# Side-chain replacements in a minibinder against a MarR family regulator

The target was a bacterial DNA-binding transcriptional regulator of the MarR family.

Target sequence: MFDIDTCLSFVTSKACKEIAEAFNKRLMKLGVTRVQWIALYYLGKYAGIKQKELAEKMNIKDSTVARLIDRMEREGYVIRVKDLEDKRITKLYLTEKGIELREKLLPEGKKMSEILSKNITDEEMEIFKRVIKKMVDNVR

Starting binder sequence: SFLSPEEQRLVRENRSVFGALADILAYDGHPEAAAKLFAIANGDLDAVEELTPADVARLERLDRVFGNEALRRVIEKNQ

Computed backbone of the complex, before any changes:
Amino acid sequence: MFDIDTCLSFVTSKACKEIAEAFNKRLMKLGVTRVQWIALYYLGKYAGIKQKELAEKMNIKDSTVARLIDRMEREGYVIRVKDLEDKRITKLYLTEKGIELREKLLPEGKKMSEILSKNITDEEMEIFKRVIKKMVDNVR
Amino acid sequence: SFLSPEEQRLVRENRSVFGALADILAYDGHPEAAAKLFAIANGDLDAVEELTPADVARLERLDRVFGNEALRRVIEKNQ
């Protein structure tokens, strides 16, 4: 008999969702969503990234990133700039406000990683990473 | 001139970066700095020499995320 509670696909999906929600709750106390935090990370790492490329790096839909960027622009963290040499290209840049926010919030990723790894040995973590990679490879 | 020929070429090869810096500075409420960056982006390289210490400080903050060689050279030339 199939049992969804032991189904590998469901168990891993549920665990990922719970971890993402925990990170989001911590970030919301600091005034941002998890998705905004990830966008801040990439927008600072790749100044001038295009919206489609940002969607690809974040592994989310183009429409989702478009709405996210609209919101961040309204909040004063991001601007859209038409490329001087090719006006068909729109690039994304952090404002001063966005840079300051990113620097303040960037350490939260390390803090979350430390929370997640509490009471997990290096050996356990290495095994986990290998297993996850194998599972992903099995469906490619 | 203030910039070496090699520095002039590097700045001209990165016009889009200086254009973006101008837009960011204008958005952040620094229209005089923005005008200088726009001039640089359009090939008026004498504007590099006109950057004030406050302009340079703003550019240093932006360079934390840009990491662009031409911008770094402009900053260094004014220090």
């Amino acid at each position: 008999m199939f049992d969804i509670d032991t189904c590998l696909s469901f168990v891993t999906s549920k665990a990922c969702k719970e971890i993402a929600e925990a990170f989001n709750k911590r970030l919301m106390k600091l005034g941002v969503t998890r998705v905004q935090w990830i966008a801040l990370y990439y927008l600072g790492k790749y100044a001038g990234i295009k919206q489609k490329e940002l969607a690809e790096k974040m592994n989310i839909k183009d429409s989702t990133v478009a709405r996210l960027i609209d919101r961040m622009e309204r909040e004063g963290y991001v601007i859209r700039v038409k490329d001087l040499e090719d006006k068909r290209i729109t690039k994304l840049y952090l404002t001063e406000k966005g840079i300051e926010l990113r620097e303040k919030l960037l350490p939260e990723g390390k803090k979350m990683s430390e929370i997640l790894s509490k009471n997990i040995t290096d050996e356990e973590m290495e095994i986990f990473k290998r297993v996850i990679k194998k599972m992903v490879d099995n469906v490619r | 001139s203030f910039l070496s020929p090699e520095e002039q070429r590097l700045v001209r090869e990165n016009r889009s970066v200086f254009g973006a810096l101008a837009d960011i500075l204008a958005y952040d409420g620094h229209p005089e700095a923005a005008a200088k960056l726009f001039a640089i982006a359009n090939g008026d390289l004498d504007a590099v020499e006109e950057l004030t210490p406050a302009d340079v400080a703003r550019l240093e903050r932006l360079d934390r995320v840009f990491g662009n060689e031409a911008l770094r050279r402009v900053i260094e030339k004014n220090q």

Every structure and binding outcome here is a prediction drawn from a modeled interface, not a measurement.

Trial 1. The binder replacements D23->E and E50->M increased predicted affinity, and both were carried forward. In helix 1, E23 lay against target V81 as D23 had, while position 50 in helix 3 made no lasting contact either way. Binder R15 also gained packing against target E85. The longer glutamate may fit V81 better, but neither replacement was tested alone.

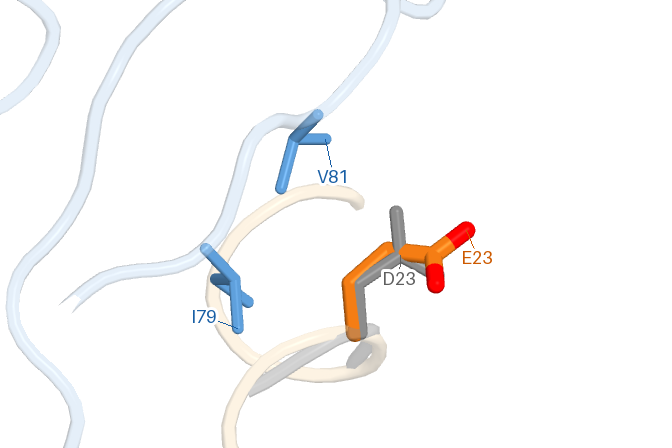
D23->E beside target I79 and V81, with the old side chain gray, the new one orange and target residues blue. Here and below, any dashes link polar atoms that lie close in one sampled model; the text goes by what most predictions agree on, which may be fewer bonds.

Trial 2. Predicted binding after D28->T and A41->L was far weaker. Binder D28 had rested against target E96 and hydrogen-bonded to its backbone, while A41 in helix 2 had grazed target L84. The variant could not be placed reliably on the target, so loss of that hydrogen bond was only a possible cause.

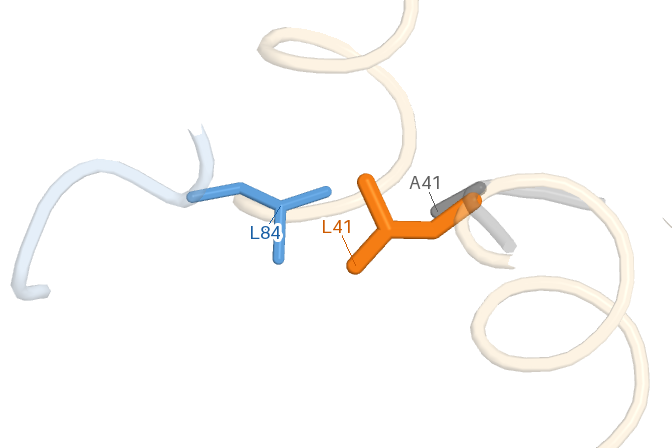
A41->L near target L84, with the variant laid onto the earlier design's pose.

Trial 3. Together, Y27->M and D28->F were predicted to strongly disfavor complex formation. Binder Y27 had covered target I79 and T95, next to the hydrogen bond made by D28. No dependable pose emerged. Removing a ring and a neighboring hydrogen-bond acceptor may have loosened this end of helix 1.

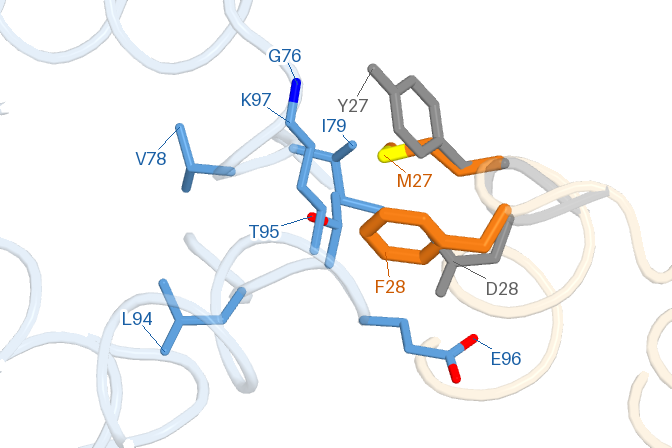
Y27->M and D28->F overlaid on the earlier design's pose, near target I79, T95 and E96.

Trial 4. The variant with D28->Y and V65->S was expected to bind far less tightly than the best design so far. Binder V65 in helix 4 had nestled against target G44 and I99. Serine offers less nonpolar surface, and tyrosine lacks aspartate's compact carboxylate, but the pose was too uncertain to reveal new contacts.

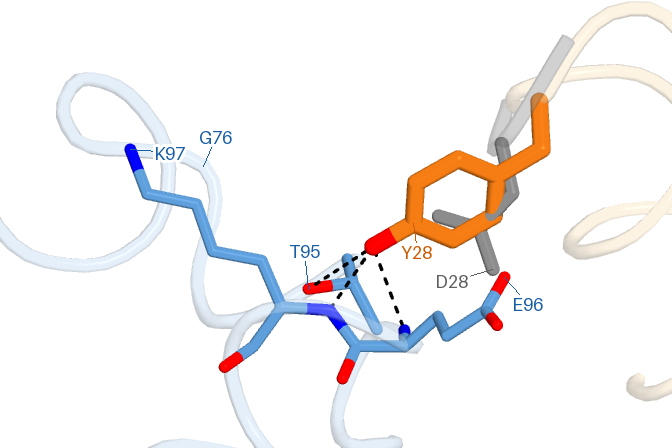
D28->Y near target T95, E96 and K97.

Trial 5. With V65->G and F66->N, modeled affinity decreased sharply. Binder G65 only brushed the target patch around G44 and I99. N66 gave up phenylalanine's packing on target Y93 for contact with A47 and a hydrogen bond to the L94 backbone, and binder R15 stopped packing against target E85. The new polar bond apparently could not repay the lost packing.

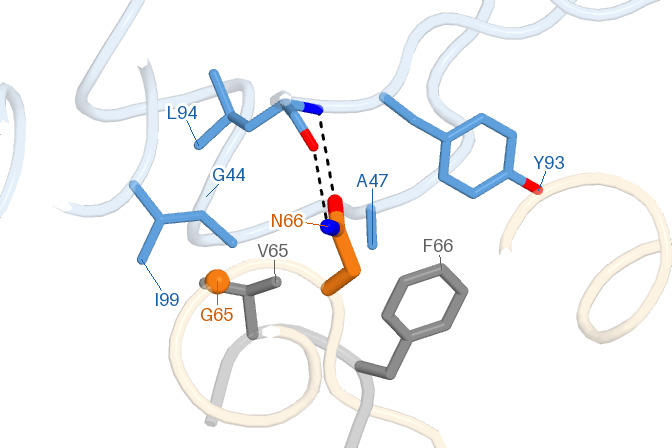
V65->G and F66->N among target G44, A47, Y93, L94 and I99.

Trial 6. Computed binding after Y27->H was stronger, and the replacement joined the best design so far. Binder H27 lay against target I79 and T95, just as tyrosine had. A smaller polar ring may sit more comfortably on this partly polar surface, although the unchanged partners left the reason open.

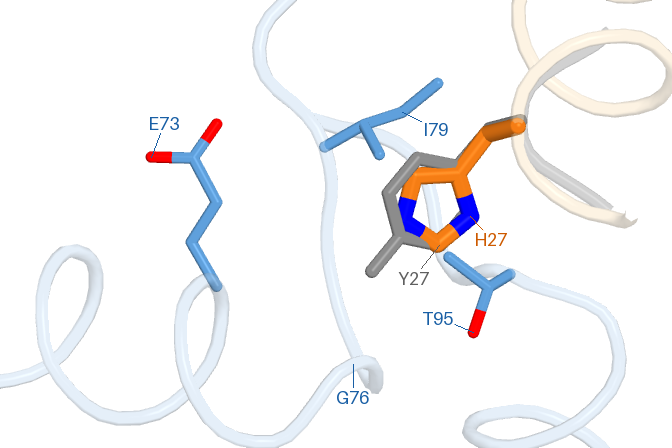
Y27->H near target E73, G76, I79 and T95.

Trial 7. L25->H was predicted to leave complex formation essentially unaffected, and it was not kept. Although binder position 25 lay in helix 1 near interface residues, neither leucine nor histidine steadily touched the target, which probably explained the tolerance.

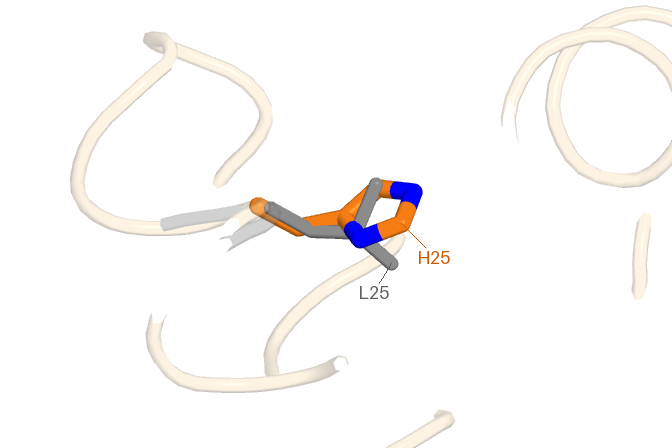
L25->H, with no target residue close enough to be drawn.

Trial 8. Taken alone, the S16->D variant was expected to bind less tightly than the best design so far. Binder S16 in helix 1 had hydrogen-bonded to target D83. D16 instead formed a salt bridge with target K91, and binder R15 lost its packing on target E85. A hydroxyl that can donate a hydrogen bond probably suited this acidic loop better than another negative charge.

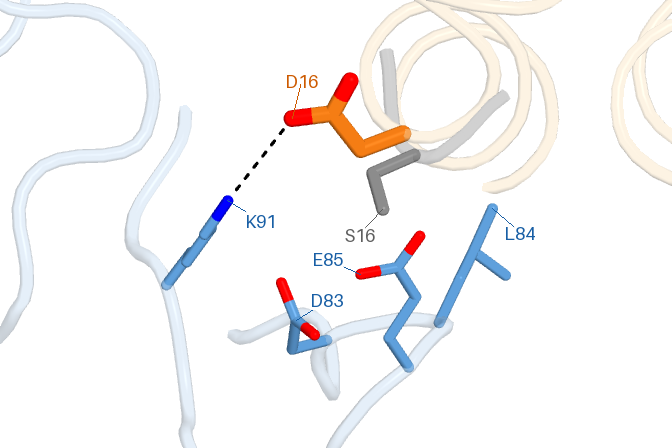
S16->D beside target D83, L84, E85 and K91.

Trial 9. The predicted affinity of the variant with L59->I and V65->G decreased. Binder position 59 in helix 4 had no stable target contact before or after. G65 made a backbone-to-backbone hydrogen bond with target A47, but valine's packing on target G44 and I99 was gone, which seemed the likelier source of the decline.

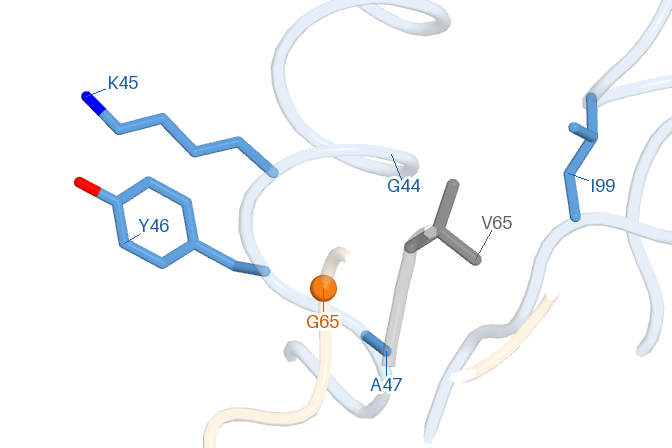
V65->G near target G44, A47 and I99.

Trial 10. Modeled binding after G19->Y and I24->L, both in helix 1, was weaker. Binder Y19 leaned on target V81 and L84, where glycine had only skimmed L84, and L24 added target T95 to its partners I79 and Y93. Binder R61 also gained packing on target E96. However, binder R15 lost its packing on target E85, and binder S16 its hydrogen bond to target D83. The added bulk may have displaced contacts worth more than those it created.

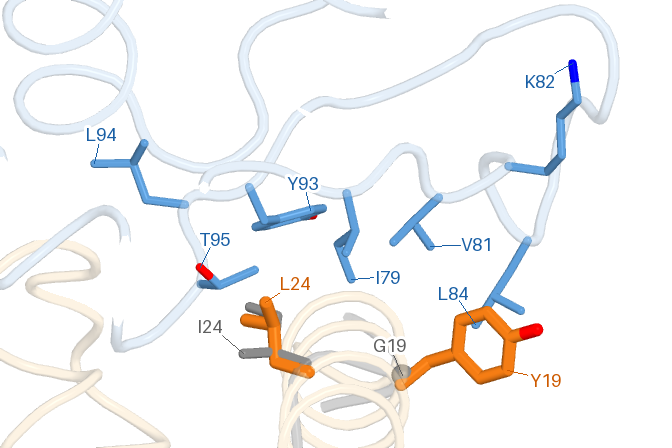
G19->Y and I24->L near target I79, V81, L84, Y93 and T95.

Trial 11. In the prediction, E23->L with V65->N heavily disfavored complex formation. The old side chains had met target V81 and the G44 and I99 patch, respectively, and the variant found no trustworthy placement. A polar amide may suit that patch poorly, but its effect could not be separated from the leucine's.

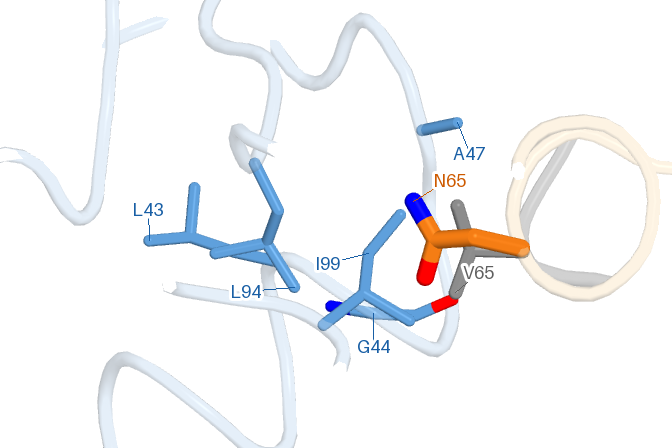
V65->N among target L43, G44, A47, L94 and I99.

Trial 12. The variant with F2->P and V65->A was expected to bind much less tightly than the best design so far. Binder A65 still reached target I99 but no longer G44, while loop position 2 made no persistent contact in either form. The pair containing the even smaller glycine in trial 9 had cost less, so lost packing did not fully explain the drop, and proline may have contributed.

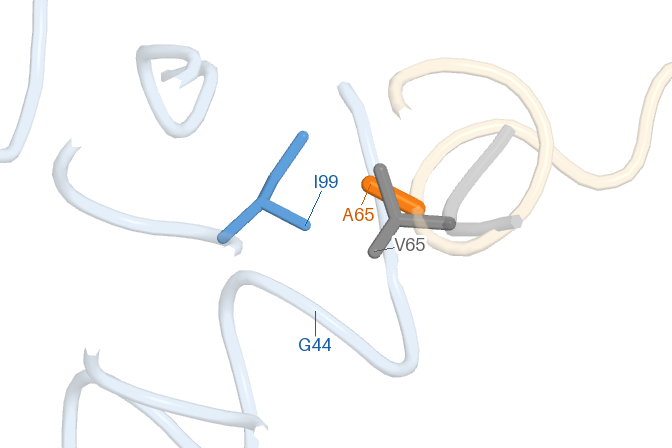
V65->A beside target G44 and I99.

Trial 13. With S16->H and E23->W, computed affinity fell steeply. Binder W23 kept the contact with target V81 without gaining a partner. H16 lost serine's hydrogen bond to target D83 and merely grazed L84, while binder R15 no longer packed on target E85. Larger side chains may have unsettled the fit against this loop.

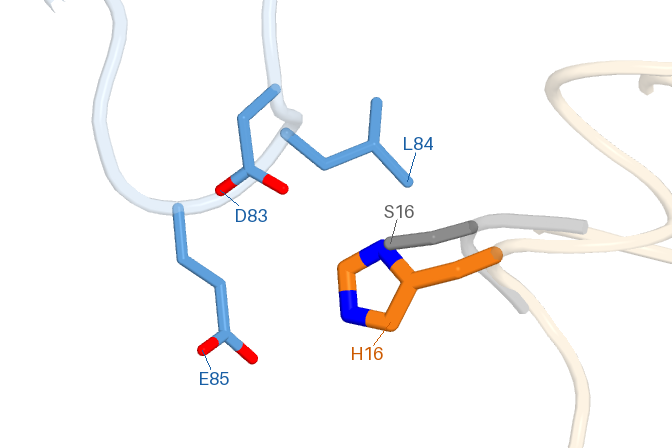
S16->H near target D83, L84 and E85.

Trial 14. Predicted binding after R15->M was far weaker. Binder R15 in helix 1 had lain along target L84 and E85, whereas methionine scarcely reached L84. The hydrogen bond from binder S16 to target D83 disappeared too. Arginine's length and positive charge probably suited the acidic loop and helped hold its neighbor in position.

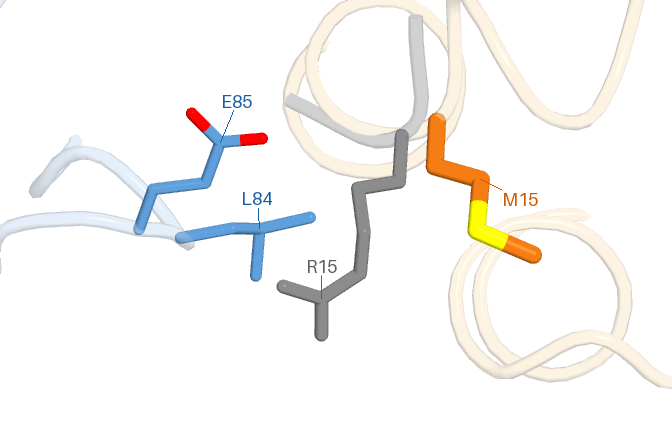
R15->M beside target L84 and E85.

Trial 15. D28->K was computed to strongly disfavor complex formation. Binder D28 had sat near the like charge of target E96, so lysine might have seemed a better partner, yet the variant had no reliable pose. A lysine side chain cannot accept a hydrogen bond from the target backbone, and that bond plausibly mattered more than the repulsion.

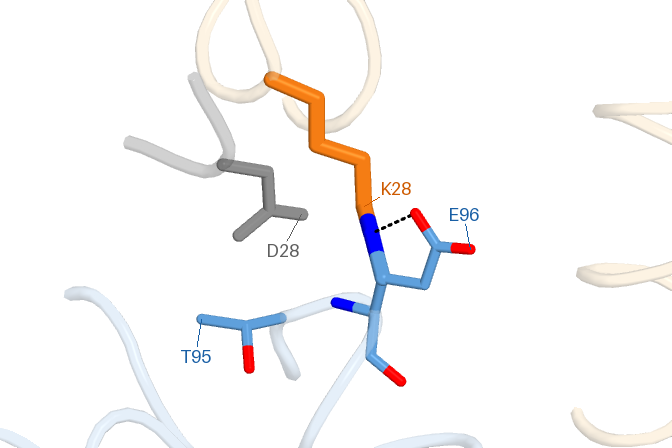
D28->K near target T95 and E96.

Trial 16. The variant with H27->W and F66->V was expected to bind far less tightly than the best design so far. Binder W27 retained target I79 and T95 and added G76, while V66 kept target A47 but lost Y93. Losing the aromatic contact, as in trial 5, was a plausible cause, though the bulky tryptophan could have shared responsibility.

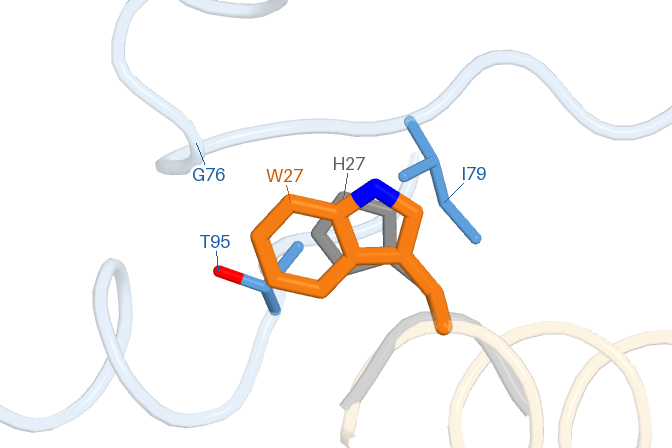
H27->W beside target G76, I79 and T95.

Trial 17. With F38->M and R58->H, predicted affinity increased, and both replacements were kept. Neither old side chain had steadily contacted the target. Binder M38 in helix 2 now lightly touched target L84, and H58 in helix 4 just reached target E96. Such faint contacts did not explain the gain or show which replacement supplied it.

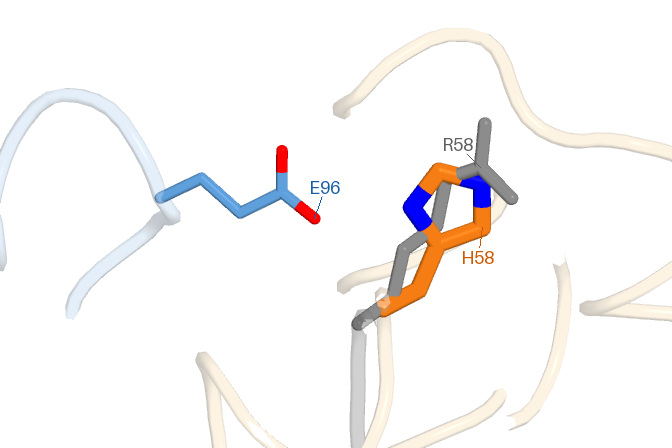
R58->H near target E96.

The best design overall came from trial 17 and carried D23->E, Y27->H, F38->M, E50->M and R58->H. It was predicted to bind far better than the starting design, with a confidently modeled interface.

Final binder sequence: SFLSPEEQRLVRENRSVFGALAEILAHDGHPEAAAKLMAIANGDLDAVEMLTPADVAHLERLDRVFGNEALRRVIEKNQ

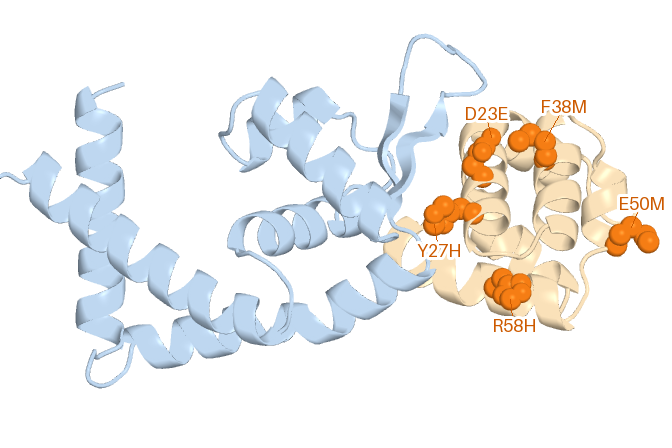
The whole final complex, with the target pale blue, the binder pale orange and side chains that differ from the start as orange spheres.

Against this target, the predictions favor an interface carried by binder helices 1 and 4. Facing the target's D83 to E85 loop, they favor a long, positive arginine at binder position 15 and a small hydrogen-bonding serine at 16. Binder A20, E23, I24 and H27 cover target I79, V81, Y93 and T95, with histidine preferred over tyrosine at 27. Position 28 appears to need an acceptor such as aspartate for the target E96 backbone, despite the nearby like charge. In helix 4, the favored design keeps a positive R64 paired with target E103, a branched nonpolar V65 against target G44 and I99, and an aromatic F66 against target A47 and Y93.

The predictions argue against methionine at binder position 15, aspartate at 16 and lysine at 28, each tested alone. Every variant that replaced binder D28, V65 or F66 fared worse, although the last two were changed only alongside other positions. Above all, the predictions favor preserving these contacts, since a new salt bridge, hydrogen bond or patch of packing did not help when established ones were lost in exchange.